Interviewer: The target is an ACT domain-containing protein: MPRSRVHPAPSARVFCFSVQADADPGVMPRVLELFAKRNLVPDRWVSDVTGTTRRELSIDLQVAGLTPETSAYIARCLRQICGVTTVLTSEKGWGRPAERTER

The starting antibody Fv, numbered sequentially along each chain, is: VH: EVQLVQSGAEVKKPGASVKVSCKASGYTLRKYWIHWVRQAPGQGLEWIGYILPLLSYTTYRRKFQGRVTMTADTSTSTVYMELSSLRSEDTAVYYCARGNRGTYGLAYWGQGTLVTVSS VL: DVQVTQSPSSLSASVGDRVTITCRSSQSLLDFLGFNGLSWYLHKPGKAPQLLIYEASNRASGVPDRFSGSGSGTDFTLTISSLQPEDFATYYCQQQEDTPNTFGQGTKVEIK

A model of the two together, with the target as the first chain:
């Protein structure tokens, strides 16, 4: 059997990635390219630069339709990105069925 | 169902610019990466870059950096590729393309746009 | 940049022949899930490229079963088990494991 795909079936499962990184202009491109190579687009992307003594970049991502295995791998890839300091993962526990959005 | 329809052929002089459109139908434009690929006469396929319309994020192959601009207009479901400072070697058929979410491969292609640059 | 190199650059064959085309990558294309970021396309003059094989070995929708792909890591093969008149075309491999998403130089298949 082939291994599961990043988006193998419609599901309410949504995986969240909270990325903390140096405010280096190369970090966001490297994160985006991780998704691009598999034709993935995060369903939600919110990024902020915080005004601490050390300027930091926070990126909150949500991706629907991943398996737990794929989610764990994405988190490992994110942690390998130069400038990323922390990656926290979670799963939205209770999702309602999505409205039809492919149009 | 999924369709990518490109603008018509263009004839340009060296030094001019060209802007090719790619209108998407049958899906929501901003949720997919759109790639641009060209083929010059007698040459192979050459990847130019891609755009994520959702964030207006672009990446271009280094040789095109500074001459290419990709944009998207989600209200018209259209992406654009503009190539400036045209040279005769930019004569090519230009394609837009899209893959399936979560897999490799570019499954959907526009019909191509011939751009001819003649001195 | 990841380079992919095809062999041969061209070939001539008869209808019914078995044809093999290879694609060699300068870096491994195997991702962490065991999928290879390598695709094969068919391209005819005046037409858009057509995806034949994705992830090294999966046939795209509507592609005849005489087309098959194999290989993993750095070495990949496209096989046409019984060449048909409509298979006259140029074939390309493409990697998407790294940016830029480079194509091979192409293999032109001519039918005698």
């Amino acid at each position: 059997m082939p291994r599961s795909r990043v988006h193998p079936a419609p599901s309410a499962r949504v995986f969240c990635f909270s990325v903390q990184a140096d405010a280096d202009p190369g970090v966001m491109p490297r994160v985006l390219e991780l998704f691009a190579k598999r034709n993935l687009v995060p369903d939600r992307w919110v990024s902020d630069v915080t005004g601490t003594t050390r300027r930091e970049l926070s990126i909150d991502l949500q991706v629907a339709g991943l398996t737990p295995e794929t989610s764990a791998y994405i988190a490992r890839c994110l942690r390998q990105i130069c400038g990323v300091t922390t990656v926290l993962t979670s799963e939205k526990g209770w999702g309602r069925p999505a409205e039809r959005t492919e149009r | 169902e999924v369709q990518l329809v490109q603008s018509g052929a263009e004839v340009k002089k060296p030094g001019a610019s060209v802007k090719v459109s790619c209108k998407a139908s049958g899906y929501t434009l901003r949720k997919y990466w759109i790639h641009w690929v060209r083929q010059a006469p007698g040459q192979g396929l050459e990847w130019i870059g891609y755009i994520l319309p959702l964030l207006s994020y672009t990446t271009y192959r280094r040789k095109f950096q500074g001459r290419v601009t990709m944009t998207a207009d989600t209200s018209t479901s259209t992406v654009y590729m503009e190539l400036s400072s045209l040279r005769s070697e930019d004569t090519a058929v230009y394609y837009c393309a899209r893959g399936n979410r979560g897999t490799y491969g570019l499954a959907y292609w526009g019909q191509g746009t011939l751009v001819t640059v003649s001195s | 940049d990841v380079q992919v190199t095809q062999s041969p650059s061209s070939l001539s064959a008869s209808v019914g022949d078995r044809v093999t085309i290879t694609c060699r990558s300068s870096q491994s294309l195997l991702d962490f899930l065991g999928f290879n970021g390598l695709s094969w396309y068919l391209h005819k003059p005046g037409k858009a490229p057509q995806l034949l094989i994705y992830e090294a070995s999966n046939r795209a929708s509507g592609v005849p079963d005489r087309f098959s792909g194999s290989g993993s890591g750095t070495d990949f093969t496209l096989t046409i088990s019984s060449l048909q008149p409509e298979d006259f075309a140029t074939y390309y491999c493409q990697q998407q494991e790294d940016t830029p998403n480079t194509f091979g130089q192409g293999t032109k298949v001519e039918i005698k």

Designer: Every structure and outcome here comes from a computed prediction, with no laboratory measurement behind it.

Interviewer: What does lysine in place of light-chain Phe35 do?

Designer: It is predicted to be neutral, so the start remains the running best. Phenylalanine lies against target Arg3 and Ser4, whereas lysine meets target Arg38, which also gains a salt bridge to light-chain Glu55. The gains and losses may cancel.

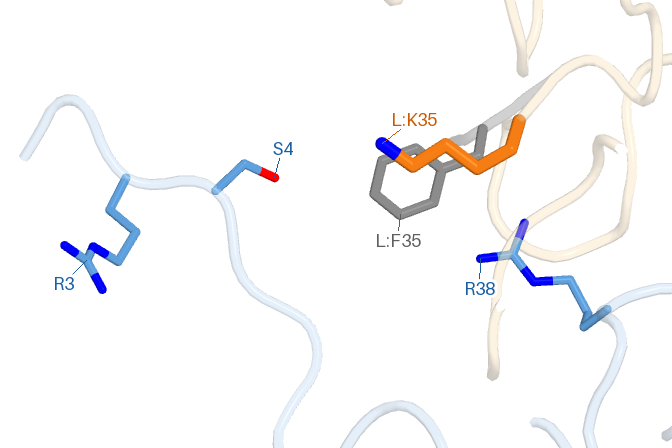
Lysine in place of light-chain Phe35, with the old side chain gray, the new one orange, and target Arg3, Ser4 and Arg38 blue. These views use one predicted model apiece and draw its polar contacts as dashes; the description keeps to bonds found in a majority of the models.

Interviewer: What about phenylalanine in place of light-chain Asp31, with glutamine in place of light-chain Glu97?

Designer: The pair is predicted to weaken binding greatly and is dropped. The original acids form salt bridges with target Arg38 and Lys37, respectively. Losing that charge pairing is a plausible cause, but the variant cannot be placed reliably, and neither substitution can be blamed alone.

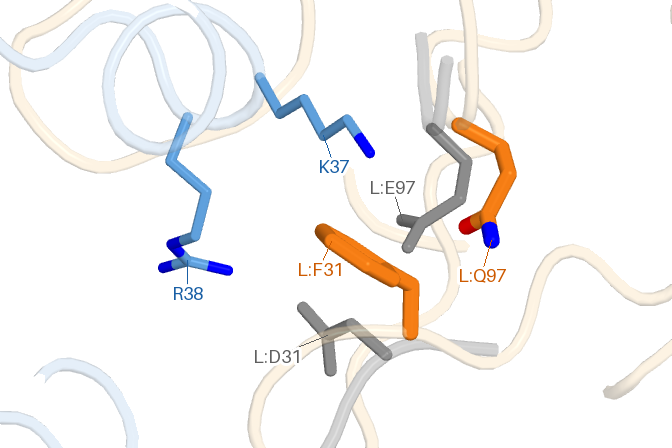
Phenylalanine and glutamine in place of light-chain Asp31 and Glu97, with target Lys37 and Arg38.

Interviewer: And histidine in place of heavy-chain Leu55?

Designer: It ranks far worse, so leucine stays. Leucine rests against target Leu32 and Trp45, a hydrophobic patch that may suit a polar ring poorly. The variant's pose is too uncertain to show what histidine touches.

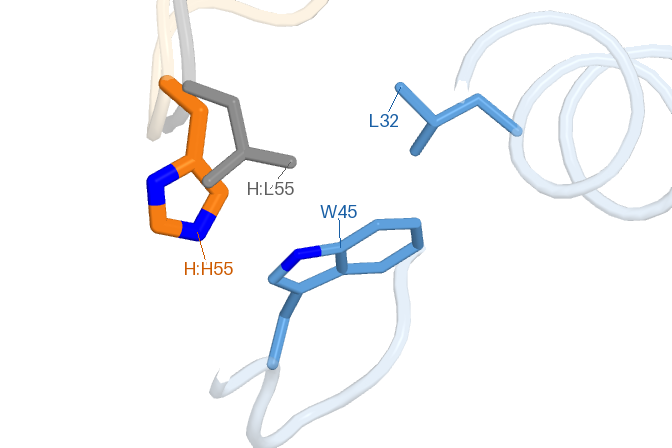
Histidine in place of heavy-chain Leu55, overlaid on the earlier design's pose, with target Leu32 and Trp45.

Interviewer: How does aspartate in place of light-chain Phe32 fare?

Designer: It is predicted to strengthen binding greatly and becomes the running best. Phenylalanine contacts target Tyr73 and Cys77. Aspartate keeps the tyrosine contact and adds a salt bridge to target Arg76, suggesting that this helix rewards a complementary charge more than aromatic bulk.

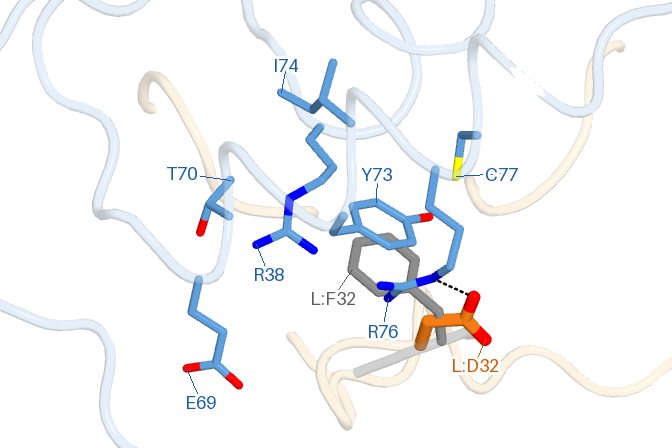
Aspartate in place of light-chain Phe32, with target residues including Tyr73, Arg76 and Cys77.

Interviewer: What comes of threonine in place of heavy-chain Arg30, plus glutamine in place of light-chain Glu55?

Designer: Together they rank better, and both are carried forward. Heavy-chain position 30 only grazes target Val41 either way, while the glutamine gives up a hydrogen bond to target His7. Heavy-chain Leu55 also loses contact with target Leu32, and light-chain Phe35 with target Arg5. These losses do not explain the gain.

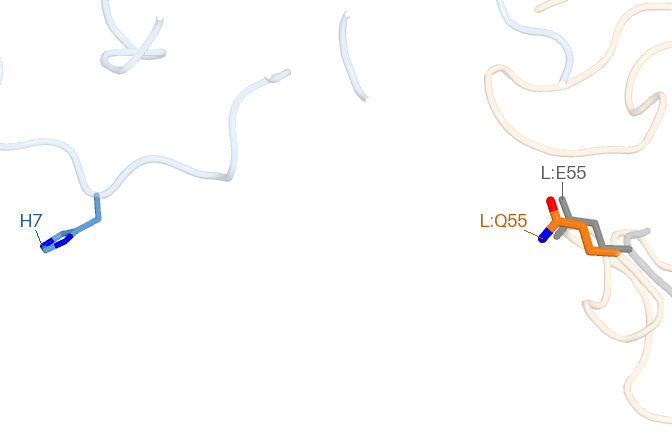
Glutamine in place of light-chain Glu55, with target His7.

Interviewer: Suppose the heavy chain takes tryptophan in place of Tyr57 and arginine in place of Gly105?

Designer: That variant is expected to be a much weaker binder and is set aside. Tryptophan still touches target Leu32 but trades target Pro29 for Met28. Arginine retains glycine's backbone hydrogen bond to target Asn39. Added bulk at either position could be responsible, but this trial cannot separate them.

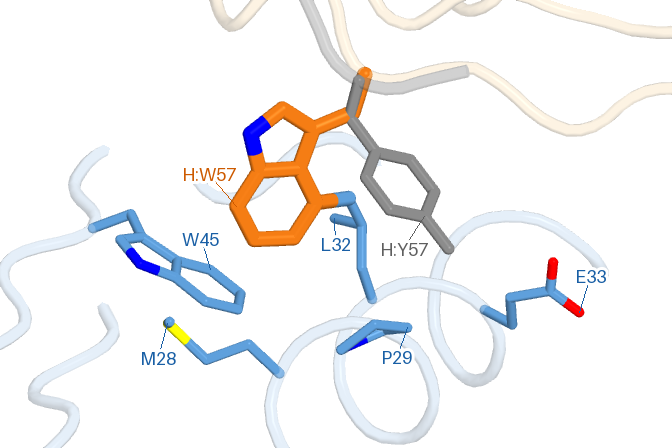
Tryptophan in place of heavy-chain Tyr57, with target residues including Met28, Pro29 and Leu32.

Interviewer: What about tryptophan in place of heavy-chain Leu55?

Designer: It is computed to be unfavorable, and leucine remains. In the running best, leucine touches only target Trp45, while tryptophan reaches target Leu32 as well. The extra contact does not help. Taken with histidine, this suggests that rings fit here less well than a branched aliphatic side chain.

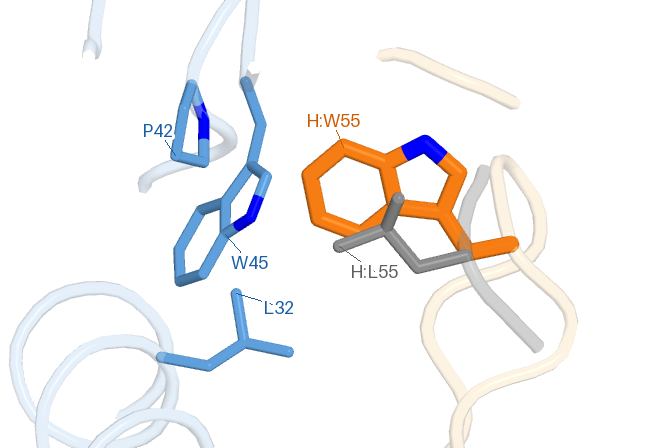
Tryptophan in place of heavy-chain Leu55, with target Leu32, Pro42 and Trp45.

Interviewer: And aspartate in place of light-chain Glu97?

Designer: It ranks about the same, so glutamate stays. Both acids form a salt bridge with target Lys37, and the shorter one exchanges packing against that lysine for a backbone hydrogen bond. Side-chain length seems to matter little while the charge is preserved.

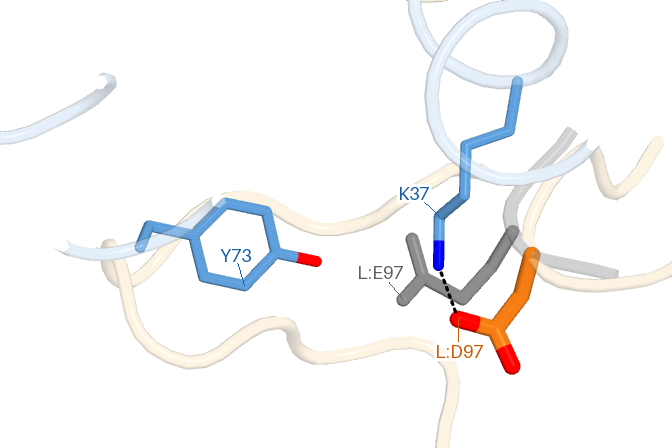
Aspartate in place of light-chain Glu97, with target Lys37 and Tyr73.

Interviewer: How do valine in place of heavy-chain Tyr50 and alanine in place of heavy-chain Gly102 do together?

Designer: They are predicted to be deleterious, and neither is kept. Valine loses tyrosine's contact with target Ala36. Alanine preserves the backbone hydrogen bond to target Arg38, and light-chain Gln96 gains a hydrogen bond to target Asn39. The lost packing may matter, though its effect is not isolated.

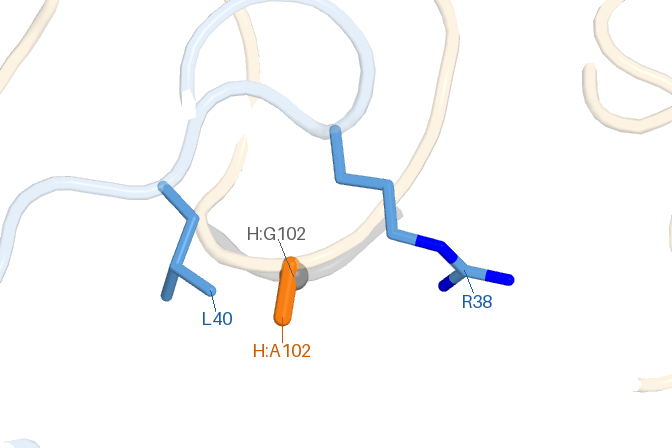
Alanine in place of heavy-chain Gly102, with target Arg38 and Leu40.

Interviewer: What happens with threonine in place of heavy-chain Gly99?

Designer: It ranks worse, so glycine stays. Threonine presses against target Asn39, which glycine hardly reaches. Heavy-chain Tyr50 and Tyr57 gain hydrogen bonds to target Glu33, and heavy-chain Leu55 regains target Leu32. However, heavy-chain Trp33, Thr103 and Tyr104 lose contacts with target Leu32, Arg38 and Lys37, respectively. The added side chain may shift how the loops sit.

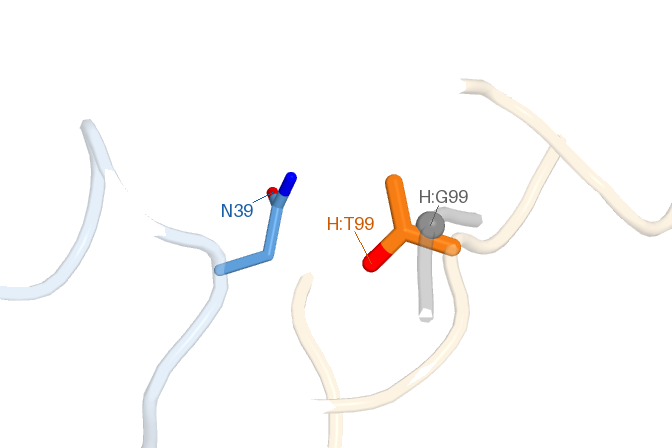
Threonine in place of heavy-chain Gly99, with target Asn39.

Interviewer: And aspartate in place of light-chain Phe35?

Designer: This substitution is predicted to be beneficial and joins the running best. Phenylalanine by now only brushes target Arg38, whereas aspartate lies against it and forms a salt bridge. Since lysine brought no gain earlier, negative charge is the likely advantage. Elsewhere, heavy-chain Lys31 gains a salt bridge to target Asp43, and backbone hydrogen bonds form to target Arg38 and Arg76, although heavy-chain Leu55 leaves target Trp45.

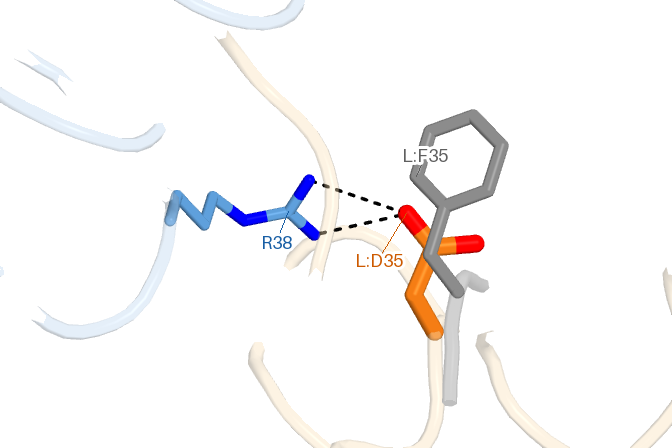
Aspartate in place of light-chain Phe35, with target Arg38.

Interviewer: What does arginine in place of heavy-chain Lys31 do?

Designer: Predicted binding is essentially unchanged, and lysine is retained. Each forms a salt bridge with target Asp43, so either positive side chain appears to serve.

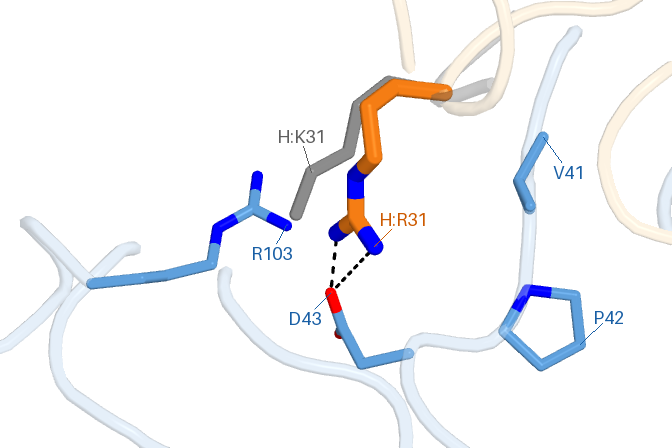
Arginine in place of heavy-chain Lys31, with target residues including Val41, Pro42 and Asp43.

Interviewer: How about glutamine in place of heavy-chain Thr103?

Designer: It is computed to be neutral and is not adopted. Both residues hydrogen-bond to target Arg38 and Asn39 through their own backbone, which probably explains why the side chain makes little difference.

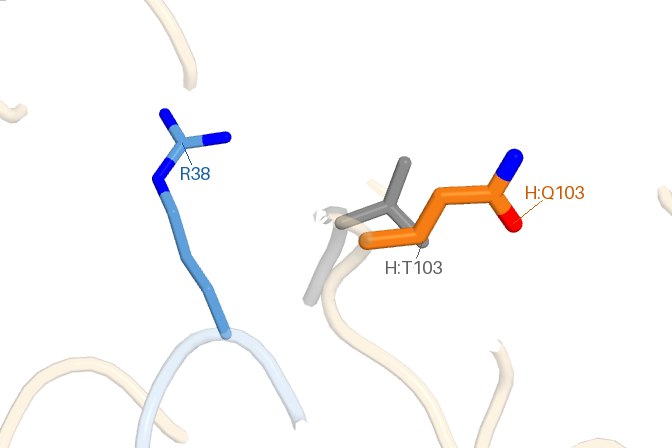
Glutamine in place of heavy-chain Thr103, with target Arg38.

Interviewer: And aspartate in place of heavy-chain Gly102, with valine in place of heavy-chain Thr103?

Designer: The pair ranks about level with the running best, which stands. The backbone bonds at both positions persist. Aspartate adds a salt bridge to target Arg38, packing against target Leu40 and Thr70, and a hydrogen bond to that threonine. Meanwhile, light-chain Leu33 and Asp35 lose packing against target Arg38, and light-chain Asp32 loses its backbone bond to target Arg76, perhaps offsetting the gains.

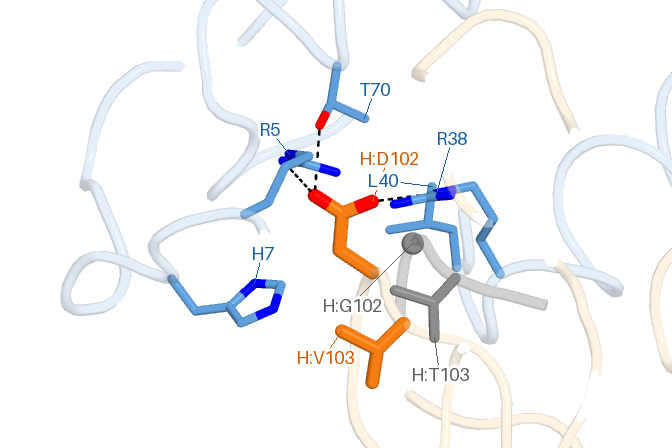
Aspartate and valine in place of heavy-chain Gly102 and Thr103, with target residues including Arg38, Leu40 and Thr70.

Interviewer: What comes of tyrosine in place of heavy-chain Arg101?

Designer: It is predicted to be neutral, so arginine stays. Tyrosine keeps the contact with target Leu40 and the hydrogen bonds to the backbone of target Val41 and Ala64. The salt bridge to target Asp43 disappears, as do hydrogen bonds from light-chain Gln96. New packing may compensate: tyrosine against target Val41, heavy-chain Trp33 against target Phe35, and heavy-chain Leu55 against target Trp45.

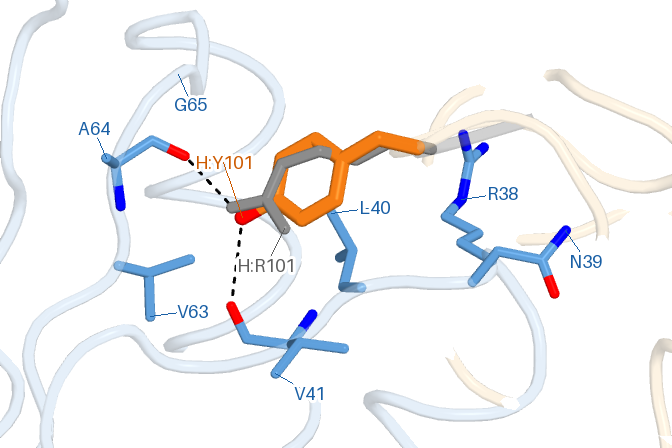
Tyrosine in place of heavy-chain Arg101, with target residues including Leu40, Val41 and Ala64.

Interviewer: What about serine in place of heavy-chain Gly102?

Designer: The ranking hardly moves, and glycine is kept. Serine makes the same backbone bonds to target Arg38, so the position seems to have room for a small side chain. Heavy-chain Leu55 regains target Trp45, while light-chain Leu33 loses target Thr70.

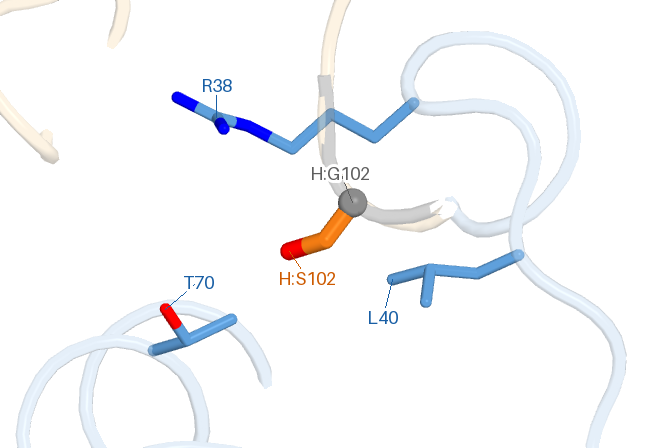
Serine in place of heavy-chain Gly102, with target Arg38, Leu40 and Thr70.

Interviewer: Which design is best overall?

Designer: It has threonine in place of heavy-chain Arg30, aspartate in place of both light-chain Phe32 and Phe35, and glutamine in place of light-chain Glu55. It is expected to be a far stronger binder than the start, and its interface is modelled with confidence. Its sequence is: VH: EVQLVQSGAEVKKPGASVKVSCKASGYTLTKYWIHWVRQAPGQGLEWIGYILPLLSYTTYRRKFQGRVTMTADTSTSTVYMELSSLRSEDTAVYYCARGNRGTYGLAYWGQGTLVTVSS VL: DVQVTQSPSSLSASVGDRVTITCRSSQSLLDDLGDNGLSWYLHKPGKAPQLLIYQASNRASGVPDRFSGSGSGTDFTLTISSLQPEDFATYYCQQQEDTPNTFGQGTKVEIK

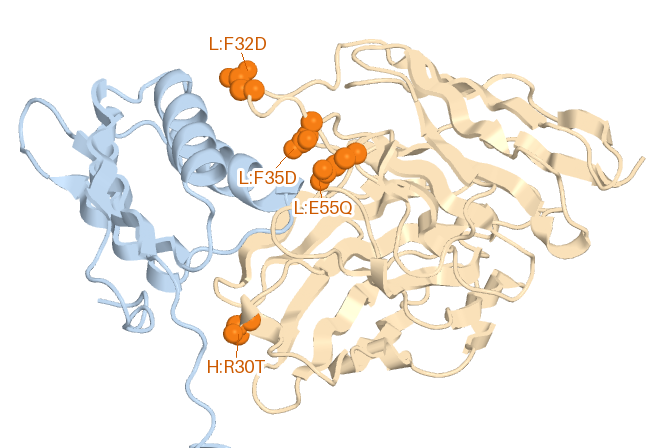
The whole final complex, with the target pale blue, the binder pale orange, and side chains that differ from the start as orange spheres.

Interviewer: What does this target want from a binder?

Designer: The predictions favor light-chain acids facing the target's basic residues. The clearest cases are aspartate at 32, near target Arg76, and at 35, paired with target Arg38. Light-chain Asp31 and either acid at light-chain 97 add salt bridges to target Arg38 and Lys37, and removing both is strongly disfavored.

On the heavy chain, they favor keeping Trp33, Tyr50, Leu52 and Tyr57 over the hydrophobic surface of target Pro29, Leu32, Ala36 and Val41. Heavy-chain 101 can reach the target's backbone with arginine or tyrosine, and heavy-chain 31 pairs with target Asp43 as lysine or arginine. Heavy-chain 102 and 103 bond mainly through their backbone and tolerate several side chains.

The heavy-chain changes to avoid are histidine or tryptophan at 55, threonine at 99, enlarging 57 and 105 together, and combining valine at 50 with alanine at 102. Extra contacts alone do not reliably improve predicted binding.